The target is a roadblock/LC7 domain-containing protein from Cellvibrio.

Target sequence: MMIEKNDFVIEKSELKNIFSKIFSSCNSIYATLISTTDGHPLVKQSRVNLNESTLAAMTSSCIALGDRIATEVEQNGCELTLIQNTEGYLAIKRVSRKWVITVLADKNVNLGLLLTATKNAAKLLEEELLASIKN

Starting minibinder: SSESETEILLMVALYALVWRAKGGTEAAFESVLRVAKKAADSPEVFEEIRRRVAEAKERYLRRRRQ

The predicted pose of the binder on its target:
Amino acid sequence: MMIEKNDFVIEKSELKNIFSKIFSSCNSIYATLISTTDGHPLVKQSRVNLNESTLAAMTSSCIALGDRIATEVEQNGCELTLIQNTEGYLAIKRVSRKWVITVLADKNVNLGLLLTATKNAAKLLEEELLASIKN
Amino acid sequence: SSESETEILLMVALYALVWRAKGGTEAAFESVLRVAKKAADSPEVFEEIRRRVAEAKERYLRRRRQ
């Protein structure tokens, strides 16, 4: 167990725990990236070489377009974007105004599990951060 | 507003967590603060974040020495 209840300082293992839960929920998931909504990578875990700077910039543009579309159709902000490609999927989930989680999976992924794992990861991260600031 | 202050605290918590996840080194600290500077709404918000992340870093390092 952690040495102290100050979750802000001890929560290094919680980030690793969140990533581990994502990967263990579905074998087809192979990369996870946390980045700012303005396109800067913060931390990744990936089974493959990943150009996190380029991906962060591209996901920033994607979420911004999603927000514009959501506004146009009066659905408020974009919370999740799923892109289905020939050889795989990626889910881009807004965690807050300032950052997003992007999850990459191969084409054999169970789509429901991908979406659930992505949403749960965002929820767990937010809960962990909120618990941390209560100290 | 209270949401703005809460957002700052959440950013501090995330930056400290990422710093630790990257090995808790001085290089990781500088890397995280570069992102924090670009993401902050203002220089004043950045300075508050920097101070709080530095405080969290010092608490963590002190605890590790004991």
């Amino acid at each position: 167990m952690m040495i102290e209840k100050n979750d802000f300082v001890i929560e290094k293992s919680e980030l690793k725990n969140i990533f581990s839960k994502i990967f263990s929920s579905c074998n087809s998931i192979y990369a996870t990236l946390i980045s700012t909504t303005d396109g800067h990578p913060l931390v990744k875990q990936s089974r493959v070489n990943l150009n996190e700077s380029t991906l962060a910039a591209m996901t920033s543009s994607c979420i911004a377009l999603g927000d514009r579309i959501a506004t146009e159709v009066e659905q408020n902000g974009c919370e999740l974007t799923l892109i289905q490609n020939t050889e795989g999927y990626l889910a881009i989930k807004r965690v807050s105004r300032k950052w997003v989680i992007t999850v990459l999976a191969d084409k054999n992924v169970n789509l429901g599990l991908l979406l659930t794992a992505t949403k749960n990861a965002a929820k767990l991260l937010e809960e962990e951060l909120l618990a941390s600031i209560k100290n | 507003s209270s949401e703005s202050e809460t957002e700052i605290l959440l950013m501090v918590a995330l930056y400290a967590l990422v710093w630790r996840a990257k090995g808790g080194t001085e290089a990781a600290f500088e890397s995280v603060l570069r992102v924090a500077k670009k993401a902050a709404d203002s220089p004043e918000v950045f300075e508050e974040i920097r101070r709080r992340v530095a405080e969290a870093k010092e608490r963590y390092l002190r605890r590790r020495r004991q």

All structures and binding outcomes here were predicted by computation, and none was measured.

## Trial 1: Met11Asp

Met11, on the binder's first helix, rested against the target's Lys98 and Trp99. In the Met11Asp variant, the predicted bond with the target was stronger than in the starting design. Asp11 kept the Trp99 contact and formed a salt bridge with Lys98, so a negative charge probably suited this basic patch better than a greasy chain. This became the working design.

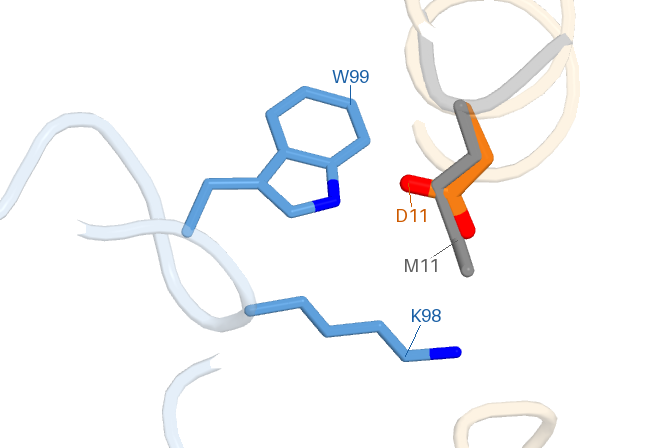
Met11Asp beside target Lys98 and Trp99, with the old side chain gray, the new one orange and target residues blue. Only one of the repeated predictions is pictured each time, with dashes for its possible hydrogen bonds; the text goes by what most predictions agree on, which may be fewer bonds.

## Trial 2: Lys22Gln

The binder's Lys22, further along that helix, hydrogen-bonded to the backbone of target Leu42 and touched Phe8 and Val43. What Lys22Gln did to predicted binding, relative to the working design, was reduce it sharply. The variant could not be placed reliably on the target. Perhaps the shorter, neutral glutamine could not replace lysine's charged tip at that backbone.

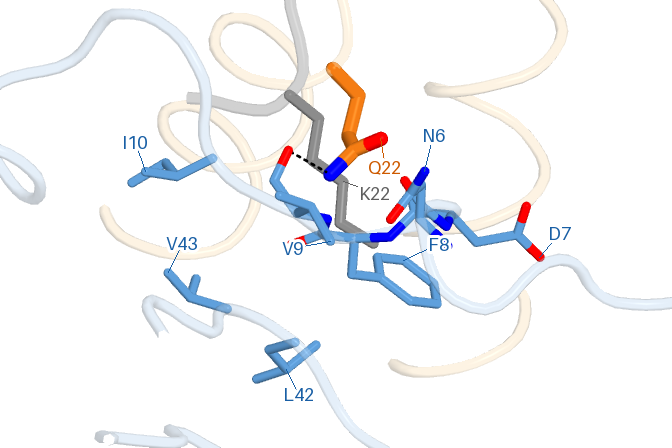
Lys22Gln with target residues including Phe8, Leu42 and Val43.

## Trial 3: Ala39Gln

Ala39, on the binder's second helix, made a hydrogen bond through its backbone to target Lys98. The Ala39Gln change seemed to hurt badly in the prediction. Gln39 kept that bond, added another to target Asp38 and touched Thr36, but the binder's Tyr15 lost contact with target Leu42. The extra bulk may have nudged the binder out of position.

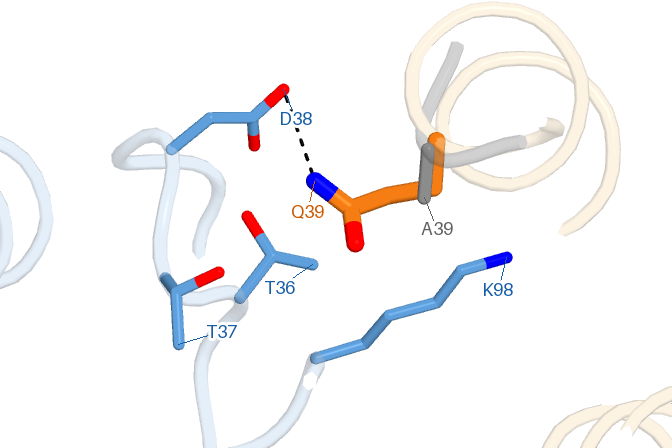
Ala39Gln near target Thr36, Asp38 and Lys98.

## Trial 4: Leu17Phe

Leu17, on the binder's first helix, lay against target Glu14 and Leu15. When Leu17Phe was introduced into the working design, predicted binding declined steeply. No trustworthy arrangement of the complex emerged, so there were no contacts to interpret. A rigid aromatic ring may simply have been too large for the space.

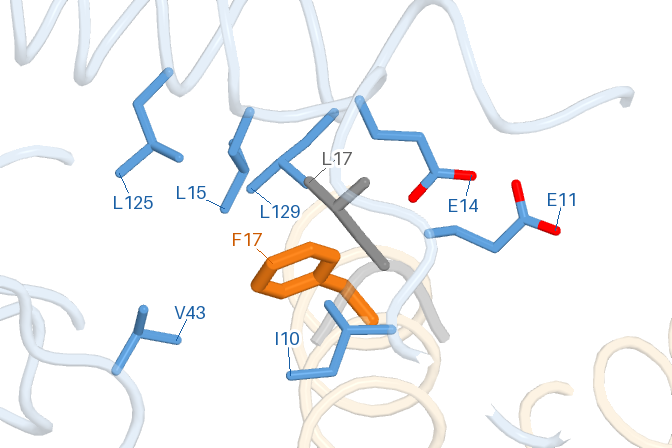
Leu17Phe with target residues including Glu14, Leu15, Leu125 and Leu129.

## Trial 5: Leu14Met

The binder's Leu14 sat mid-helix among the target's hydrophobic Leu42, Trp99 and Leu129. Leu14Met proved a large upgrade to predicted binding. Met14 kept Trp99 and Leu129 but traded Leu42 for Leu125. The binder's Val18 picked up Leu42, and its Leu17 reached target Glu128, although a couple of polar contacts elsewhere disappeared. Methionine's flexible, unbranched chain probably fitted this pocket better. The edit joined Asp11 in the working design.

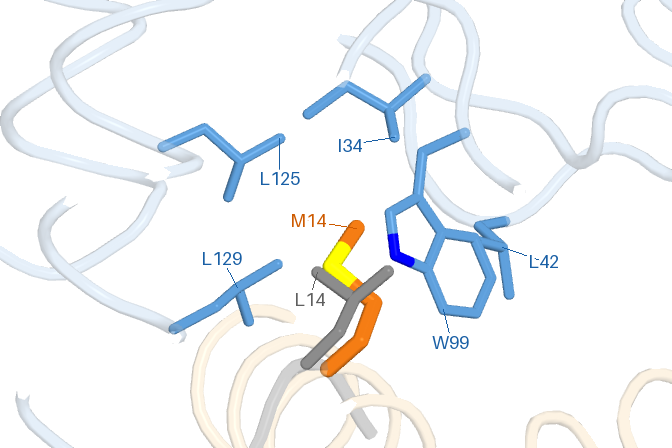
Leu14Met among target Ile34, Leu42, Trp99, Leu125 and Leu129.

## Trial 6: Leu9Phe

Leu9, early in the binder's first helix, touched Ile133 near the end of the target chain. With the binder modified through Leu9Phe, its computed affinity fell. Phe9 still touched Ile133, so the contacts did not explain the drop, but the larger ring found no new partner. Leucine stayed.

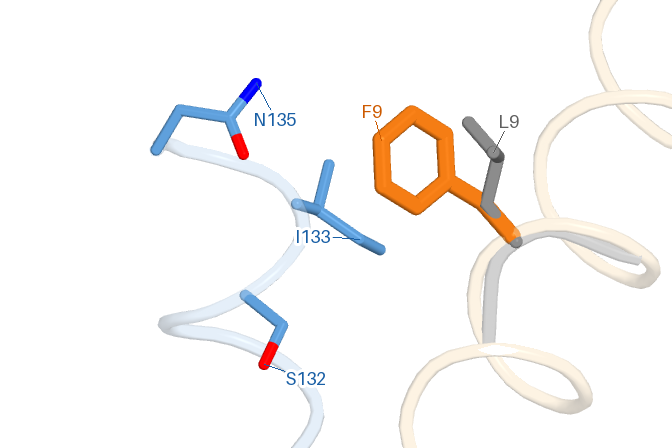
Leu9Phe next to target Ser132, Ile133 and Asn135.

## Trial 7: Lys38Ala

Lys38, on the binder's second helix, leaned on target His40. In the Lys38Ala variant, the modelled bond with the target was about as strong as in the working design. Alanine still reached His40, suggesting that lysine's length and charge contributed little here. With nothing gained, the edit was not kept.

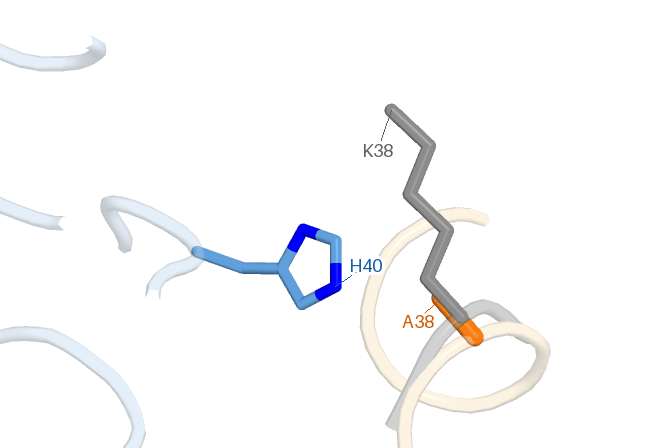
Lys38Ala beside target His40.

## Trial 8: Leu17Ala

In the working design, the binder's Leu17 now met target Glu14, Leu15 and Glu128. The effect of Leu17Ala was to reduce predicted binding. Ala17 retained only the Leu15 contact, and its methyl group probably left part of the site empty. Together with the phenylalanine result, this pointed to a preference for a medium-sized side chain.

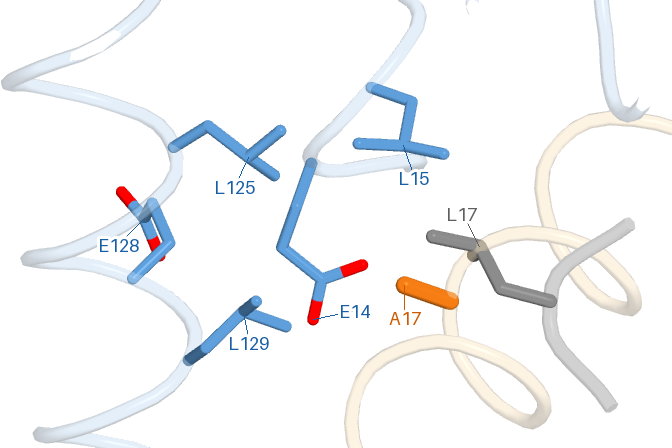
Leu17Ala near target Glu14, Leu15 and Glu128.

## Trial 9: Ala13Pro

Ala13, within the binder's first helix, only grazed target Leu129, Ser132 and Ile133. The Ala13Pro change appeared to do severe harm to predicted binding, and the position of the binder became uncertain. Proline lacks the amide hydrogen needed for helical hydrogen bonding, so it probably distorted the helix that carried most of the interface.

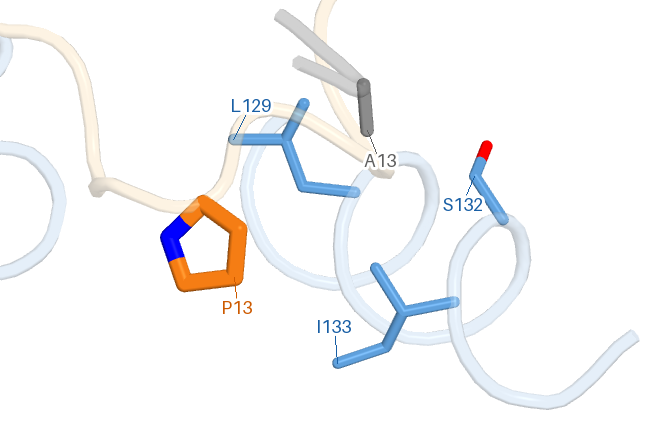
Ala13Pro, laid onto the earlier design's pose, near target Leu129, Ser132 and Ile133.

## Trial 10: Tyr15Phe

Tyr15, on the binder's first helix, nestled against target Leu42 and Trp99. When Tyr15Phe went into the working design, computed binding declined sharply. Phe15 held Trp99 but lost Leu42, while the binder's Asp11 gained a hydrogen bond to Trp99 and sat less snugly against Lys98. Tyrosine's hydroxyl had shown no hydrogen bond to the target, so the size of the loss was hard to explain, though it may have helped seat the ring.

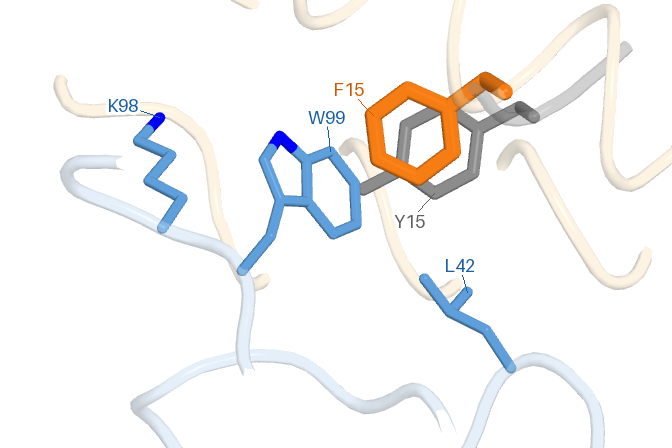
Tyr15Phe near target Leu42, Lys98 and Trp99.

## Trial 11: Lys22Leu

The binder's Lys22 still hydrogen-bonded to the target's Leu42 backbone and lay alongside Val43. Lys22Leu amounted to a major downgrade to predicted binding. Leu22 merely brushed Leu42, and its side chain could not hydrogen-bond. The binder's Asp11 also lost its salt bridge to target Lys98, and new bridges from binder Asp41 to Arg97 and Lys98 did not compensate. As with glutamine, the likely problem was removing a long, charged anchor.

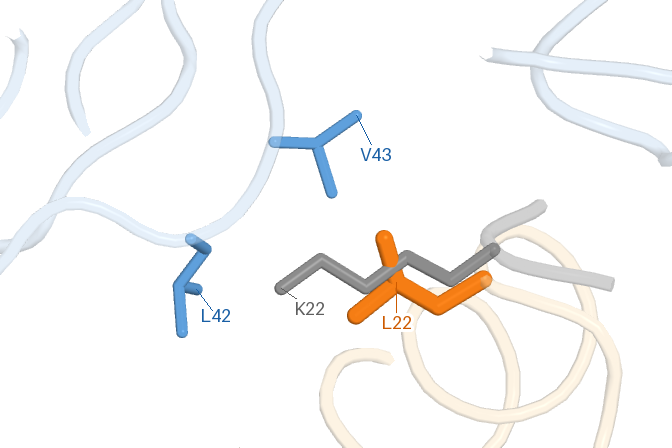
Lys22Leu beside target Leu42 and Val43.

## Trial 12: Leu17Asp

The binder's Leu17, with its contacts to target Glu14, Leu15 and Glu128, was next changed to aspartate. Through Leu17Asp, the expected affinity fell a long way. Asp17 hydrogen-bonded to target Ser13 and the backbone of Glu14 and Leu15, but lost Glu128, and several other contacts along the binder's helix slipped. A carboxylate near two glutamates and a leucine probably cost more in repulsion and lost hydration than those bonds repaid.

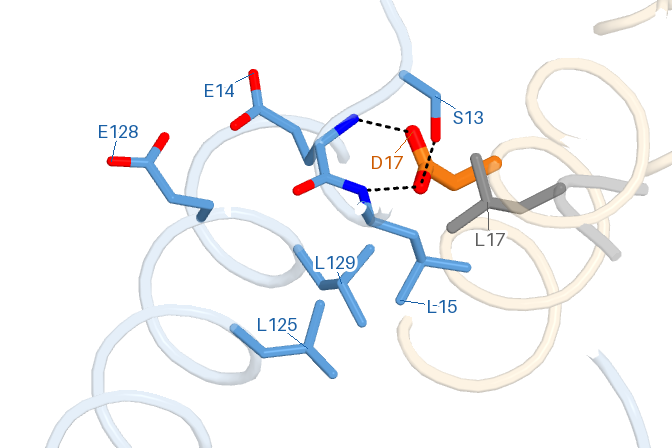
Leu17Asp near target Ser13, Glu14, Leu15 and Glu128.

## Trial 13: Glu7Asp

Glu7, near the start of the binder's first helix, formed a salt bridge with target Arg97. In the Glu7Asp variant, predicted binding was about as strong as in the working design. Asp7 made the same bridge, presumably because the flexible arginine could meet either acid. Glutamate was retained.

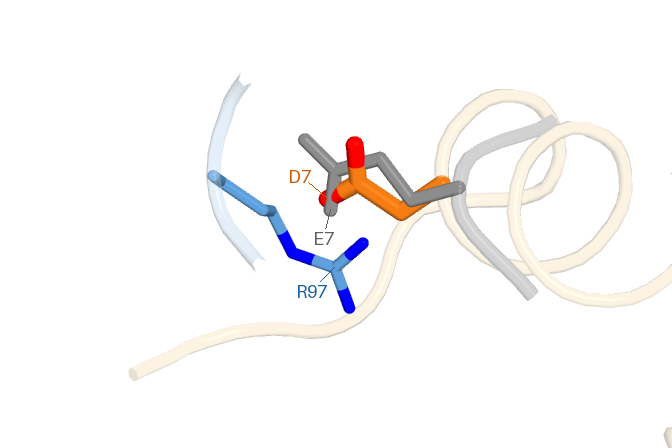
Glu7Asp beside target Arg97.

## Trial 14: Asp11Asn

By now the binder's Asp11 formed salt bridges with both target Arg97 and Lys98 and also touched Trp99. What Asp11Asn did to modelled binding was reduce it. Asn11 kept only the Trp99 contact, although the binder's Asp41 took up bridges to both basic residues. Asparagine is nearly aspartate's shape but neutral, so charge was probably what favored aspartate over both it and the original methionine.

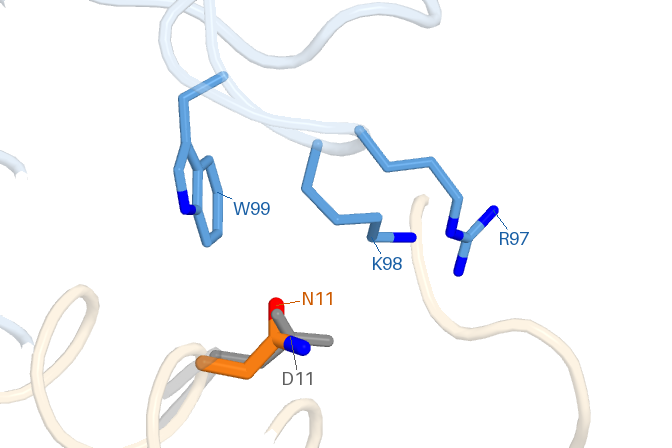
Asp11Asn near target Arg97, Lys98 and Trp99.

## Trial 15: Tyr15Met

The binder's Tyr15 again started out against target Leu42 and Trp99. The Tyr15Met change seemed to hurt predicted binding, though less than phenylalanine had. Met15 reached both residues, but the binder's Asp11 lost touch with Trp99. Keeping Leu42 may have softened the loss, and both replacements disturbed Asp11, hinting that tyrosine also helped position its neighbors.

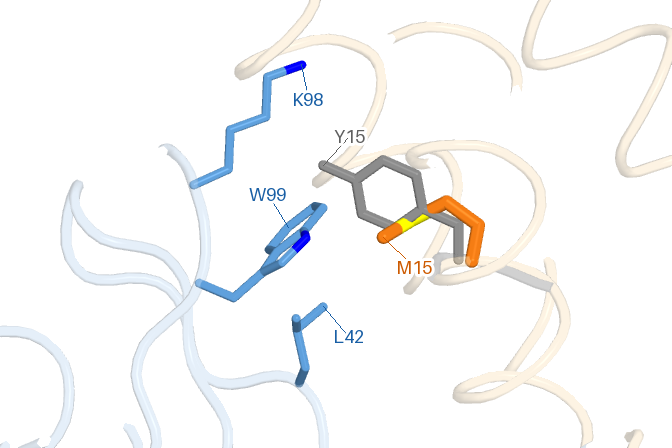
Tyr15Met near target Leu42, Lys98 and Trp99.

## Trial 16: Leu10Gln

Leu10, on the binder's first helix, contacted target Leu129, Leu130 and Ile133. When Leu10Gln was introduced into the working design, predicted binding held roughly steady. Gln10 touched only Ile133, so the contacts did not account for this tolerance, though the site may be exposed enough to accept a polar group. The edit was not carried forward.

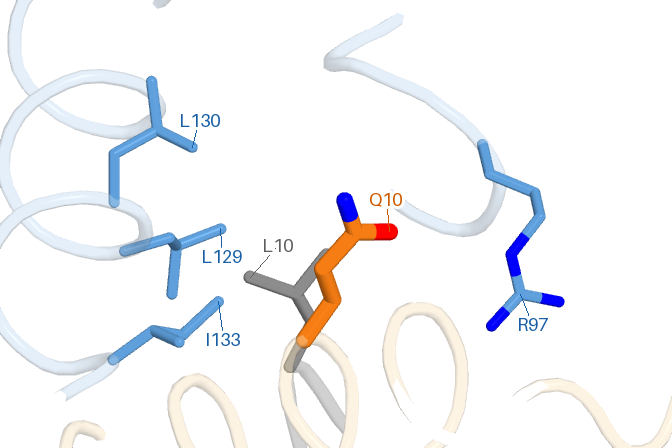
Leu10Gln near target Arg97, Leu129, Leu130 and Ile133.

## The final design

The best design overall came from trial 5 and carried Met11Asp and Leu14Met. It was predicted to bind far better than the starting design, with a confidently modelled interface.

Final sequence: SSESETEILLDVAMYALVWRAKGGTEAAFESVLRVAKKAADSPEVFEEIRRRVAEAKERYLRRRRQ

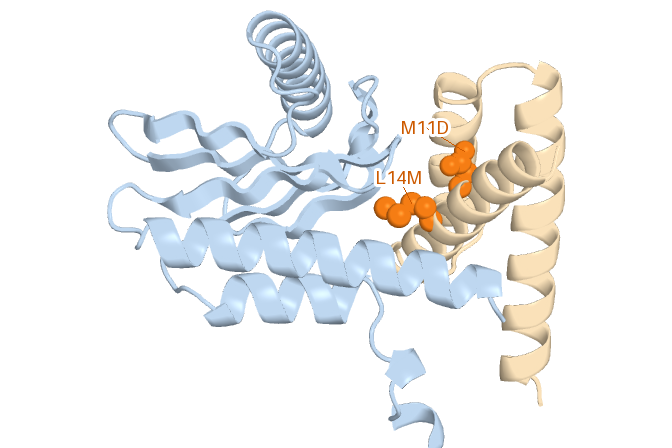
The whole final complex, with the target pale blue, the binder pale orange and the side chains that differ from the start as orange spheres.

## What the target wants from a binder

The predictions favored an unbroken first helix laid across the target's hydrophobic Leu15, Leu42, Trp99, Leu125 and Leu129. At its core, they preferred methionine at binder position 14, tyrosine at 15 and leucine at 17, where larger, smaller and acidic replacements all fared worse.

Polar anchors flanked that core. Binder position 11 did best with a negative charge facing target Arg97 and Lys98, and position 7 accepted either acid. Position 22 favored lysine, which reached the target's Leu42 backbone. The binder's Val18, Ala21 and Val35 added nonpolar contacts and its Arg20 paired with target Glu14, but these four were never varied.

Binder positions 10 and 38 were more forgiving, tolerating glutamine and alanine respectively. The predictions argued against proline at 13, extra bulk at 9 or 39, and losing the charge at 11 or 22. They also warned against chasing hydrogen bonds for their own sake, since Gln39 and Asp17 each added some and were still predicted to bind far worse.